Researcher: The target is general transcription factor 3C polypeptide 5-like, from the 50 kb inversion clade, possibly just one domain: MEPVLAIGFDIKEIPKKVNWEEYIPQDSDQWESQMVVSRMFDERPIWPKDSLTERLIDKGLSFSHGMLRRLLSRISYYFSSGPFLRFWIKKGYDPRKDPGSRM

The starting antibody Fv, numbered sequentially along its heavy (H:) and light (L:) chains, is: VH: EVQLVESGGGVVQPGGSLRLSCVASGFTFSKYGMNWVRQAPGKGLEWVAFVSFSGNKKYYAESVRGRFTISRDDSKNTVFLQMDSLRPEDTAIYYCAKNVNSKGPGSRLGGLDHWGQGTLVTVSS VL: QSALTQPASVSGSPGQSITISCTGTTSDIVLLLFVSWYQQHPGKAPKAIIFDVNKRLSGISNRFSGSKFGNTASLTISGLQAEDEADYYCAAGRINGPRLFGGGTKVTVL

Backbone model:
Amino acid sequence: MEPVLAIGFDIKEIPKKVNWEEYIPQDSDQWESQMVVSRMFDERPIWPKDSLTERLIDKGLSFSHGMLRRLLSRISYYFSSGPFLRFWIKKGYDPRKDPGSRM
Amino acid sequence: EVQLVESGGGVVQPGGSLRLSCVASGFTFSKYGMNWVRQAPGKGLEWVAFVSFSGNKKYYAESVRGRFTISRDDSKNTVFLQMDSLRPEDTAIYYCAKNVNSKGPGSRLGGLDHWGQGTLVTVSS
Amino acid sequence: QSALTQPASVSGSPGQSITISCTGTTSDIVLLLFVSWYQQHPGKAPKAIIFDVNKRLSGISNRFSGSKFGNTASLTISGLQAEDEADYYCAAGRINGPRLFGGGTKVTVL
Repeated sequence: MEPVLAIGFDIKEIPKKVNWEEYIPQDSDQWESQMVVSRMFDERPIWPKDSLTERLIDKGLSFSHGMLRRLLSRISYYFSSGPFLRFWIKKGYDPRKDPGSRM
Repeated sequence: EVQLVESGGGVVQPGGSLRLSCVASGFTFSKYGMNWVRQAPGKGLEWVAFVSFSGNKKYYAESVRGRFTISRDDSKNTVFLQMDSLRPEDTAIYYCAKNVNSKGPGSRLGGLDHWGQGTLVTVSS
Repeated sequence: QSALTQPASVSGSPGQSITISCTGTTSDIVLLLFVSWYQQHPGKAPKAIIFDVNKRLSGISNRFSGSKFGNTASLTISGLQAEDEADYYCAAGRINGPRLFGGGTKVTVL
């Protein structure tokens, strides 16, 4: 199980967007799952952790917790402290610089 | 210019079989997933089957699972639908349609940007 | 199984804007991430208008636009013209299920 990247809230440089296609076999079921999660973060770059669990595991696509974390490890990160502690954040996006992110 | 030309439709009795073909041109066929979509007379559109760009993934509507088989032959730029154990409710115009997205495996989640003109299948006693 | 719900018909006068809704179930809100729209004139094959919620196909007039809010996708036709009279279908895919089409909406230009 690959961990999702954690960074300190005061760190200036956030994780860069990565090409997740390099990590997934192109003709696999995981490709579609990764594409869906990636598109969710394209539409909303910061998600409460519980909201993703509810949508993808409890009520949505029947993902396992292990699958979700594997998918998240490729496209997201989180702060280990500060006001965004309970959120998954899209790599390449910095919520500290976006007034709308607190909503 | 993208073209998709269906053939193989006709009149068949219940329990019979037909094989539909869709010949594609105007794009790199091997990079795209392909679909069959049908429309019963006076009714809406119903997705029937999908085959991925590599041919390794195939998905079917529940109404046809176990009776229909989608396949592709990239050397002939052709997608096929083998229809067995045909029923009166299979009567429809059958369209061939191409996935819009050329990146990755041609995800079946994406839209269908080009359609053929359809071929009519009539299942009647 | 889950369906995409569209109104049976929508009408408008030439020059007006109309909107066709496409509503998924609340339990499958991810369904609309890849929604696409199709126009079908009588006796003709369907024609793609919009994919990925709001991206127009090449050659499609900018009078056609797509959007999504919550579990509802919308197709808007501005500057309504007689040639827009047709049936319109929304469609979306699911990871673990079939591709779904809405029931279709007949657009009438008055």

Modeller: All structures and binding effects here are computed predictions, not measurements.

Researcher: In the first trial, H:Ser107 grazes the target's Met35, and L:Ile95 packs against Val36, Leu61 and Phe63. What would you expect from H:S107G/L:I95L?

Modeller: Stronger binding, probably, so this becomes the working design. H:Gly107 grazes Glu32, while L:Leu95 keeps Leu61 and Phe63 and trades Val36 for Glu32 and Ser33 (unprefixed residues are the target's). Leucine's branching may fit better, though either replacement could be responsible.

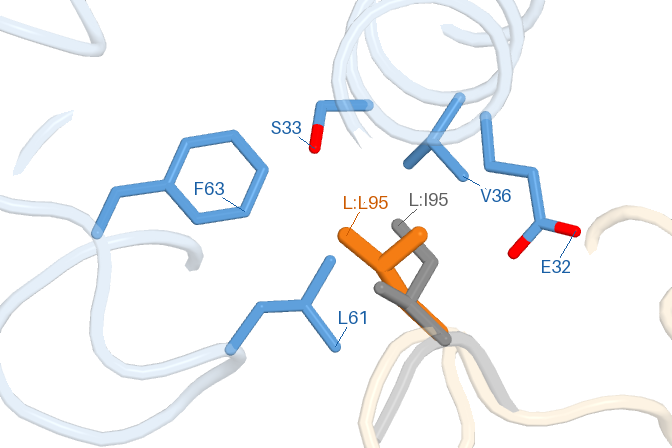
L:I95L near Glu32, Leu61 and Phe63, with the old side chain gray, the new one orange and target residues blue. These views use one predicted model apiece and draw its polar contacts as dashes; the discussion ignores those that don't recur across predictions.

Researcher: H:Ser54 hydrogen-bonds to Asp27, and H:Lys103 brushes Gln26. Is binding diminished in the H:S54N/H:K103Q variant?

Modeller: Yes, predicted binding is diminished. H:Asn54 keeps the bond and H:Gln103 meets Trp31 and Met35, but hydrogen bonds from H:Ser52 to Asp27 and from L:Asn96 to Leu61's backbone disappear, perhaps outweighing that gain.

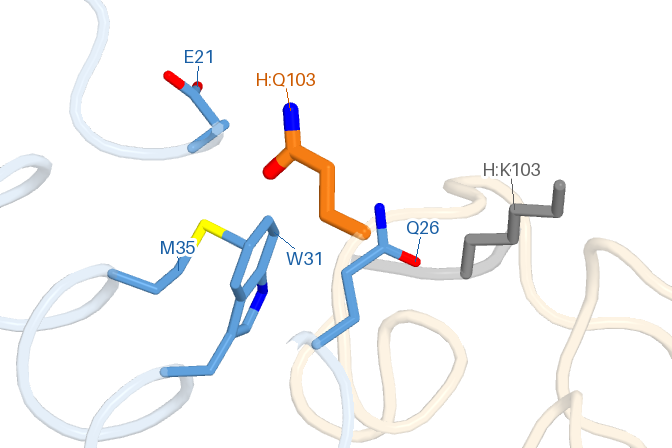
H:K103Q with Gln26, Trp31 and Met35.

Researcher: Back on the working design, H:Ser54 bonds to Asp27, and L:Thr26 has no steady contact. Does H:S54G/L:T26S leave affinity intact?

Modeller: No, predicted affinity drops. Neither new residue holds the target, and the H:Ser52 and L:Asn96 bonds vanish again. Glycine has no hydroxyl to offer Asp27, a likely cost.

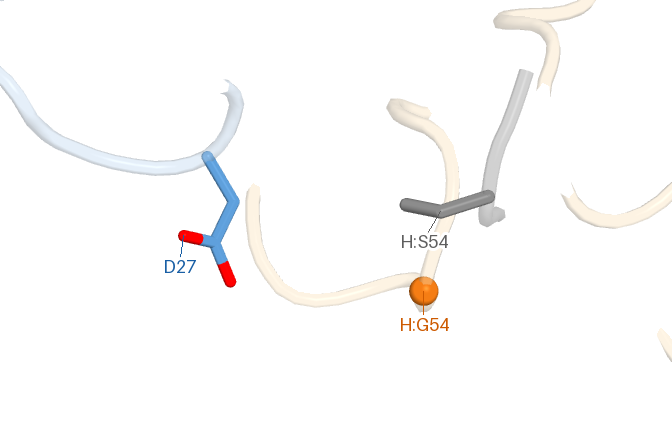
H:S54G beside Asp27.

Researcher: L:Leu33 lies against Val36, Arg39 and Met40, and L:Asn96 bonds to Leu61's backbone. Is binding impaired by L:L33F/L:N96R?

Modeller: Yes, impaired in the prediction. L:Phe33 keeps its backbone bond to Arg39 but exchanges Val36 for Glu43. L:Arg96 loses its bond and only skims Asp29, Glu32 and Ser33. Either larger side chain may fit poorly.

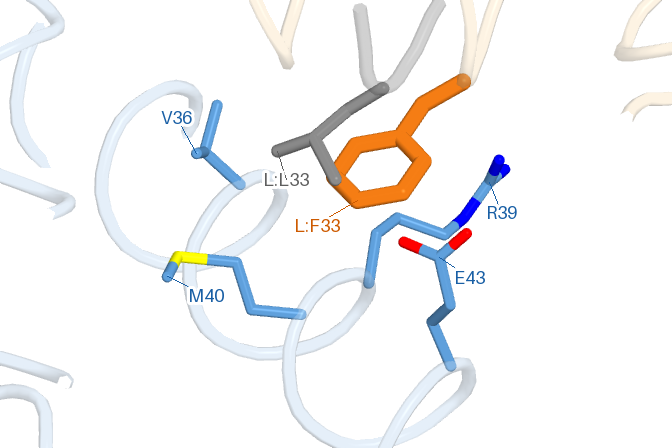
L:L33F with Val36, Arg39, Met40 and Glu43.

Researcher: H:Arg108 now only grazes Glu32, and L:Ile29 has no steady contact. True or false: H:R108P/L:I29E would cost some binding.

Modeller: False; it is predicted to gain binding and becomes the working design. L:Glu29 forms salt bridges with Arg55 and Lys59, neighbouring L:Val30 gains Met40 and Arg55, and H:Pro108 rests on Glu32. An acid plausibly suits that basic patch, while proline may stiffen CDR-H3.

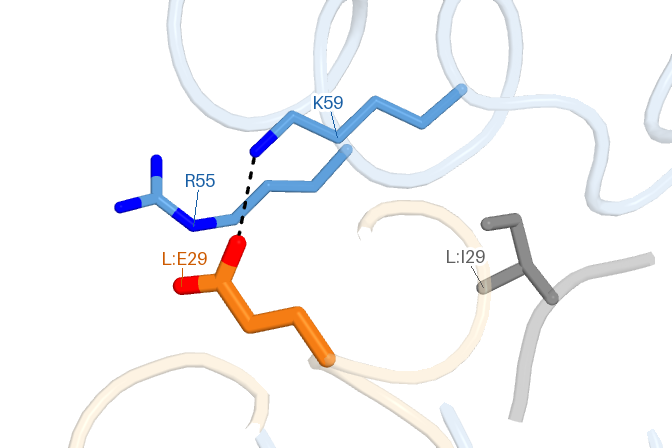
L:I29E with Arg55 and Lys59, the old binder laid onto the new pose.

Researcher: H:Tyr59 brushes Asp29, and L:Leu31 packs against Leu61. What would you expect from H:Y59H/L:L31D?

Modeller: Much weaker binding, likely. H:His59 makes no steady contact. L:Asp31 pairs with Lys59, but L:Glu29 loses that partner. The second acid seems merely to take over a salt bridge while sacrificing hydrophobic packing.

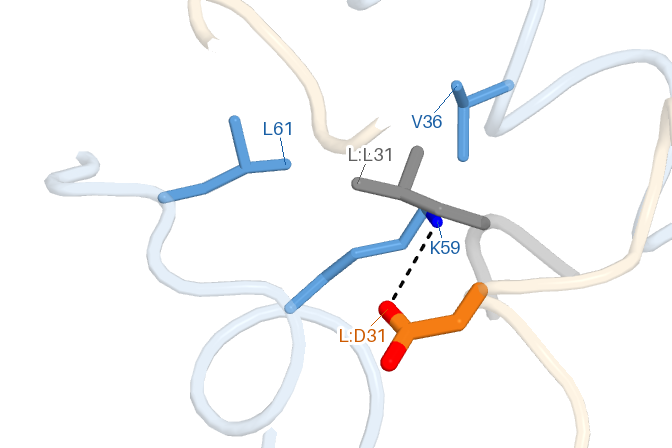
L:L31D with Val36, Lys59 and Leu61.

Researcher: H:Asn56 grazes Asp27, H:Pro105 sits on Trp31 and Glu32, and L:Asn96 now rests on Asp29. Is binding diminished by H:N56H/H:P105T/L:N96K?

Modeller: No, predicted binding is about the same, so the working design stays. H:His56 and L:Lys96 only graze Asp27 and Asp29, respectively. H:Thr105 moves to Met35, and H:Lys57 gains a salt bridge to Glu32. Gains and losses may cancel.

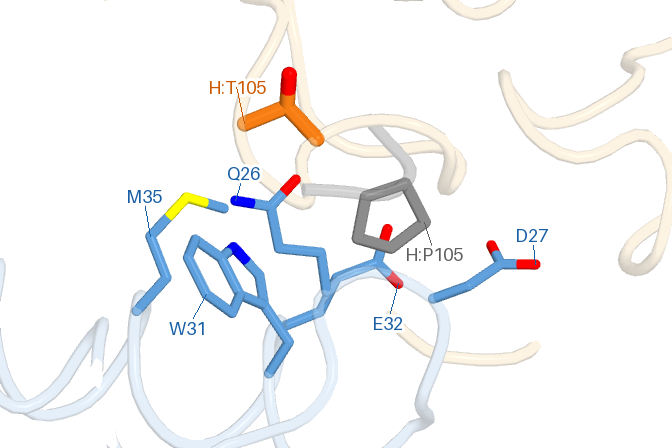
H:P105T with Trp31, Glu32 and Met35.

Researcher: H:Leu109 contacts Glu32, and L:Val30 nestles among Met40, Arg55, Leu56 and Leu61. Does H:L109Y/L:V30S leave affinity intact?

Modeller: No, predicted affinity drops sharply. No reliable pose emerges, so contacts cannot explain it. Serine may be too polar for that largely hydrophobic patch, or tyrosine too bulky.

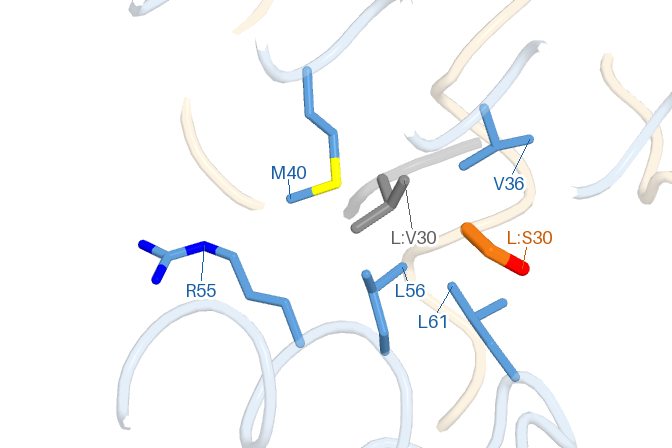
L:V30S with Met40, Arg55, Leu56 and Leu61, the variant laid onto the earlier design's pose.

Researcher: H:Lys57 touches Asp27 and forms a salt bridge with Asp29, while L:Val30 occupies that same patch. Is binding impaired by H:K57R/L:V30G?

Modeller: Yes, heavily impaired in the prediction. H:Arg57 pairs with both aspartates, but L:Gly30 retains only a faint touch on Leu61, and H:Pro105 and H:Leu109 lose packing. Both variants lacking L:Val30 fare badly, suggesting its nonpolar bulk matters, though neither isolates it.

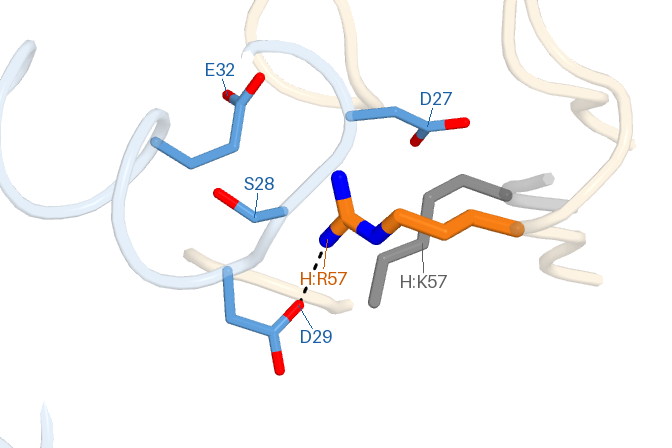
H:K57R with Asp27, Ser28 and Asp29.

Researcher: H:Gly107 grazes Glu32, H:Pro108 packs against it, and L:Asn96 rests on Asp29. True or false: H:G107T/H:P108G/L:N96G would cost some binding.

Modeller: False; predicted binding is roughly retained, and the working design stays. H:Thr107 lies against Glu32 and Met35, and both new glycines bond to Glu32 through their backbones, perhaps compensating for the lost side chains.

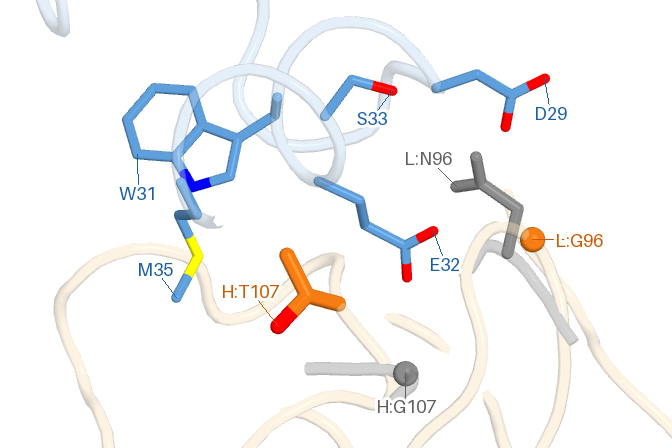
H:G107T and L:N96G with Asp29, Glu32 and Met35.

Researcher: H:Gly106 has no steady contact, and L:Glu29 pairs with Arg55 and Lys59. What would you expect from H:G106S/L:E29K?

Modeller: Much weaker binding, likely. H:Ser106 skims Met35. L:Lys29 loses both salt bridges and rests on Gly60, while L:Val30 leaves Met40 and Arg55. The basic patch probably repels the reversed charge.

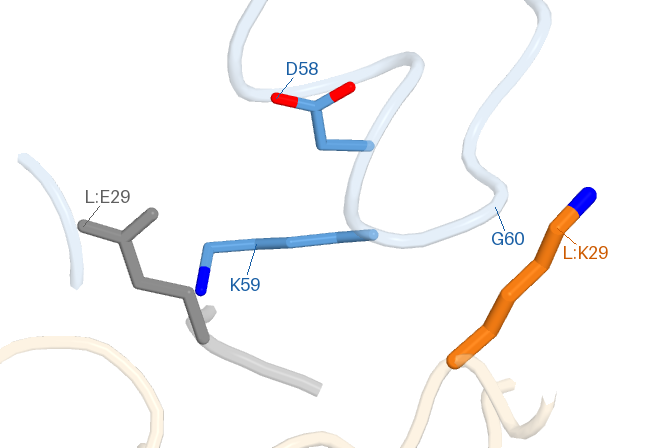
L:E29K with Asp58, Lys59 and Gly60, the old binder laid onto the new pose.

Researcher: H:Ser54 bonds to Asp27, and H:Pro105 sits on Trp31 and Glu32. Is binding diminished by H:S54R/H:P105S?

Modeller: Yes, predicted binding is greatly diminished, although H:Arg54 forms a salt bridge with Asp27 and H:Ser105 bonds to Trp31. The contacts don't readily explain this; arginine's bulk or the loss of proline's packing may contribute.

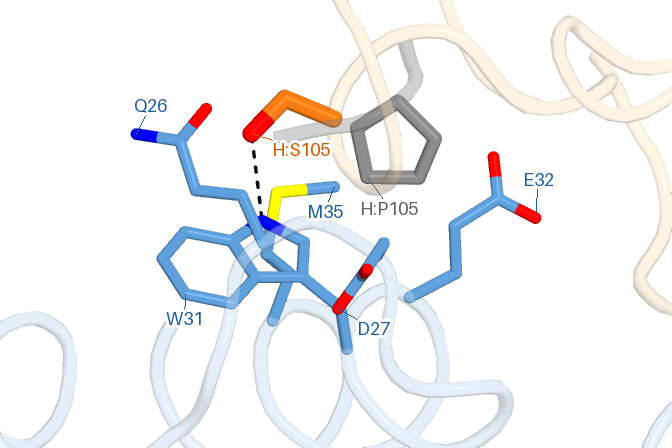
H:P105S with Trp31, Glu32 and Met35.

Researcher: H:Ser54 holds Asp27, H:Gly104 brushes Gln26 and Trp31, and H:Leu109 contacts Glu32. Does H:S54G/H:G104I/H:L109N leave affinity intact?

Modeller: No, predicted affinity falls steeply. The pose shifts: H:Gly54 loses Asp27, H:Ile104 grazes Glu32, H:Asn109 bonds to Glu32, and L:Glu29 loses Lys59. Besides the missing hydroxyl, isoleucine may disfavor a loop shape that glycine allows.

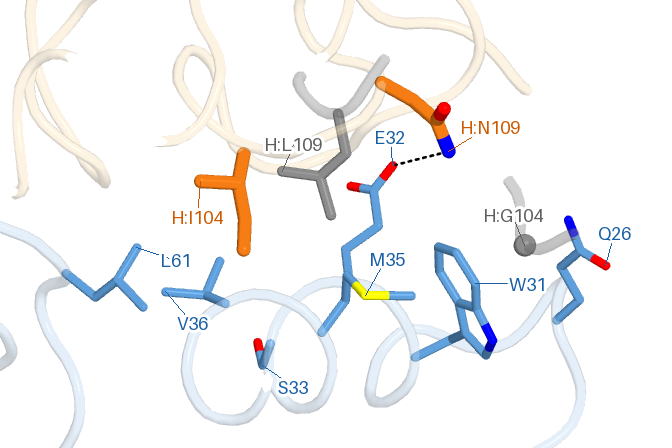
H:L109N and H:G104I with Gln26, Trp31 and Glu32.

Researcher: H:Gly107 grazes Glu32, L:Phe34 packs against Met35, Val36 and Arg39, and L:Arg99 has no steady contact. Is binding impaired by H:G107S/L:F34Y/L:R99M?

Modeller: Not at all; predicted binding is enhanced, making this the working design. L:Tyr34 keeps the ring's packing and adds a hydrogen bond to Met35's backbone. The restored H:Ser107 bonds to Glu32, H:Gly104 gains backbone bonds to Gln26 and Asp27, and L:Met99 stays clear. The added hydroxyls plausibly help by bonding without much extra bulk.

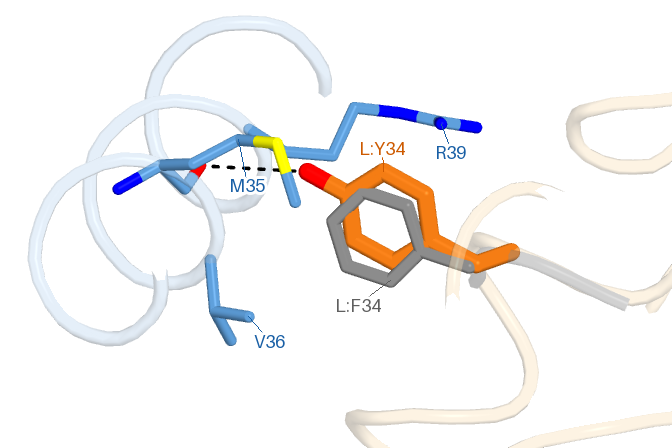
L:F34Y with Met35, Val36 and Arg39.

Researcher: H:Lys103 brushes Gln26, H:Ser107 bonds to Glu32, and L:Thr26 grazes Lys59. True or false: H:K103T/H:S107R/L:T26Y would cost some binding.

Modeller: True, much of the predicted binding is lost. The pose is too uncertain to read contacts from. Arginine might crowd a site where glycine, serine and threonine are accommodated, but that is conjecture.

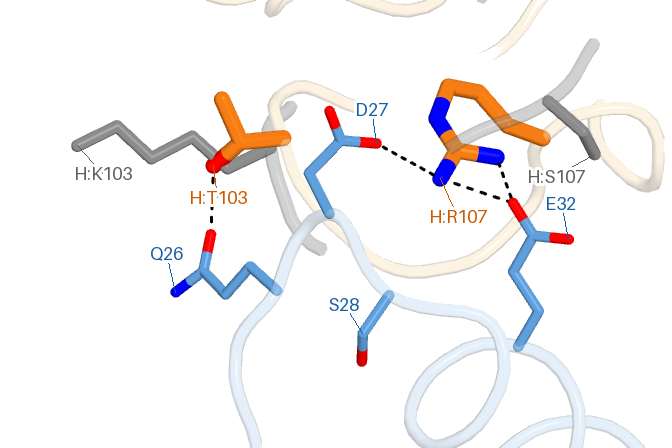
H:S107R and H:K103T with Gln26, Asp27 and Glu32.

Researcher: Which design is best overall?

Modeller: The working design from trial 14, predicted to bind far better than the start, with a confident interface. It carries H:R108P/L:I29E/L:F34Y/L:I95L/L:R99M, with H:Ser107 restored: VH: EVQLVESGGGVVQPGGSLRLSCVASGFTFSKYGMNWVRQAPGKGLEWVAFVSFSGNKKYYAESVRGRFTISRDDSKNTVFLQMDSLRPEDTAIYYCAKNVNSKGPGSPLGGLDHWGQGTLVTVSS VL: QSALTQPASVSGSPGQSITISCTGTTSDEVLLLYVSWYQQHPGKAPKAIIFDVNKRLSGISNRFSGSKFGNTASLTISGLQAEDEADYYCAAGRLNGPMLFGGGTKVTVL

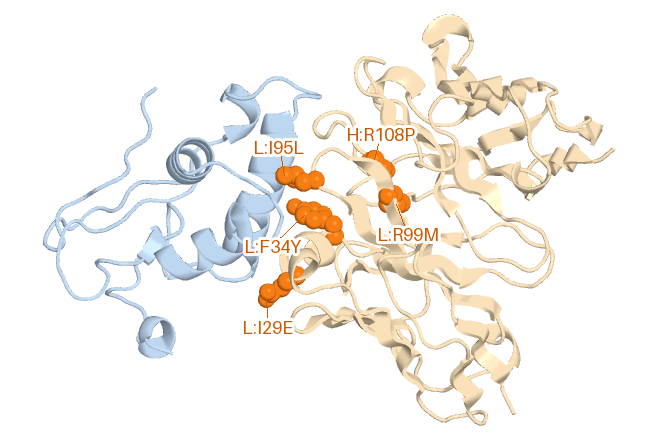
The final complex, target pale blue and binder pale orange, with side chains that differ from the start as orange spheres.

Researcher: What does this target want from a binder?

Modeller: The predictions favor small hydroxyl donors at H:Ser52 and H:Ser54 for Asp27, a positive H:Lys57 for Asp29, and compact CDR-H3 residues such as H:Gly104 and H:Ser107 along Gln26, Asp27 and Glu32.

On the light chain, they favor acids at L:Glu29 and L:Asp52, facing Arg55 and Arg39. Between these, nonpolar L:Val30, L:Leu31 and L:Leu33 cover Val36, Met40, Leu56 and Leu61, while L:Leu95 reaches Phe63. L:Tyr34 supplies both a ring and a hydroxyl at Met35.

Replacements always come in groups, so individual blame is uncertain. Still, the predictions argue against replacing H:Ser54 or H:Leu109, reversing the charge at L:Glu29, or giving up the hydrophobic side chains of L:Val30 and L:Leu31, even when a new salt bridge comes in exchange.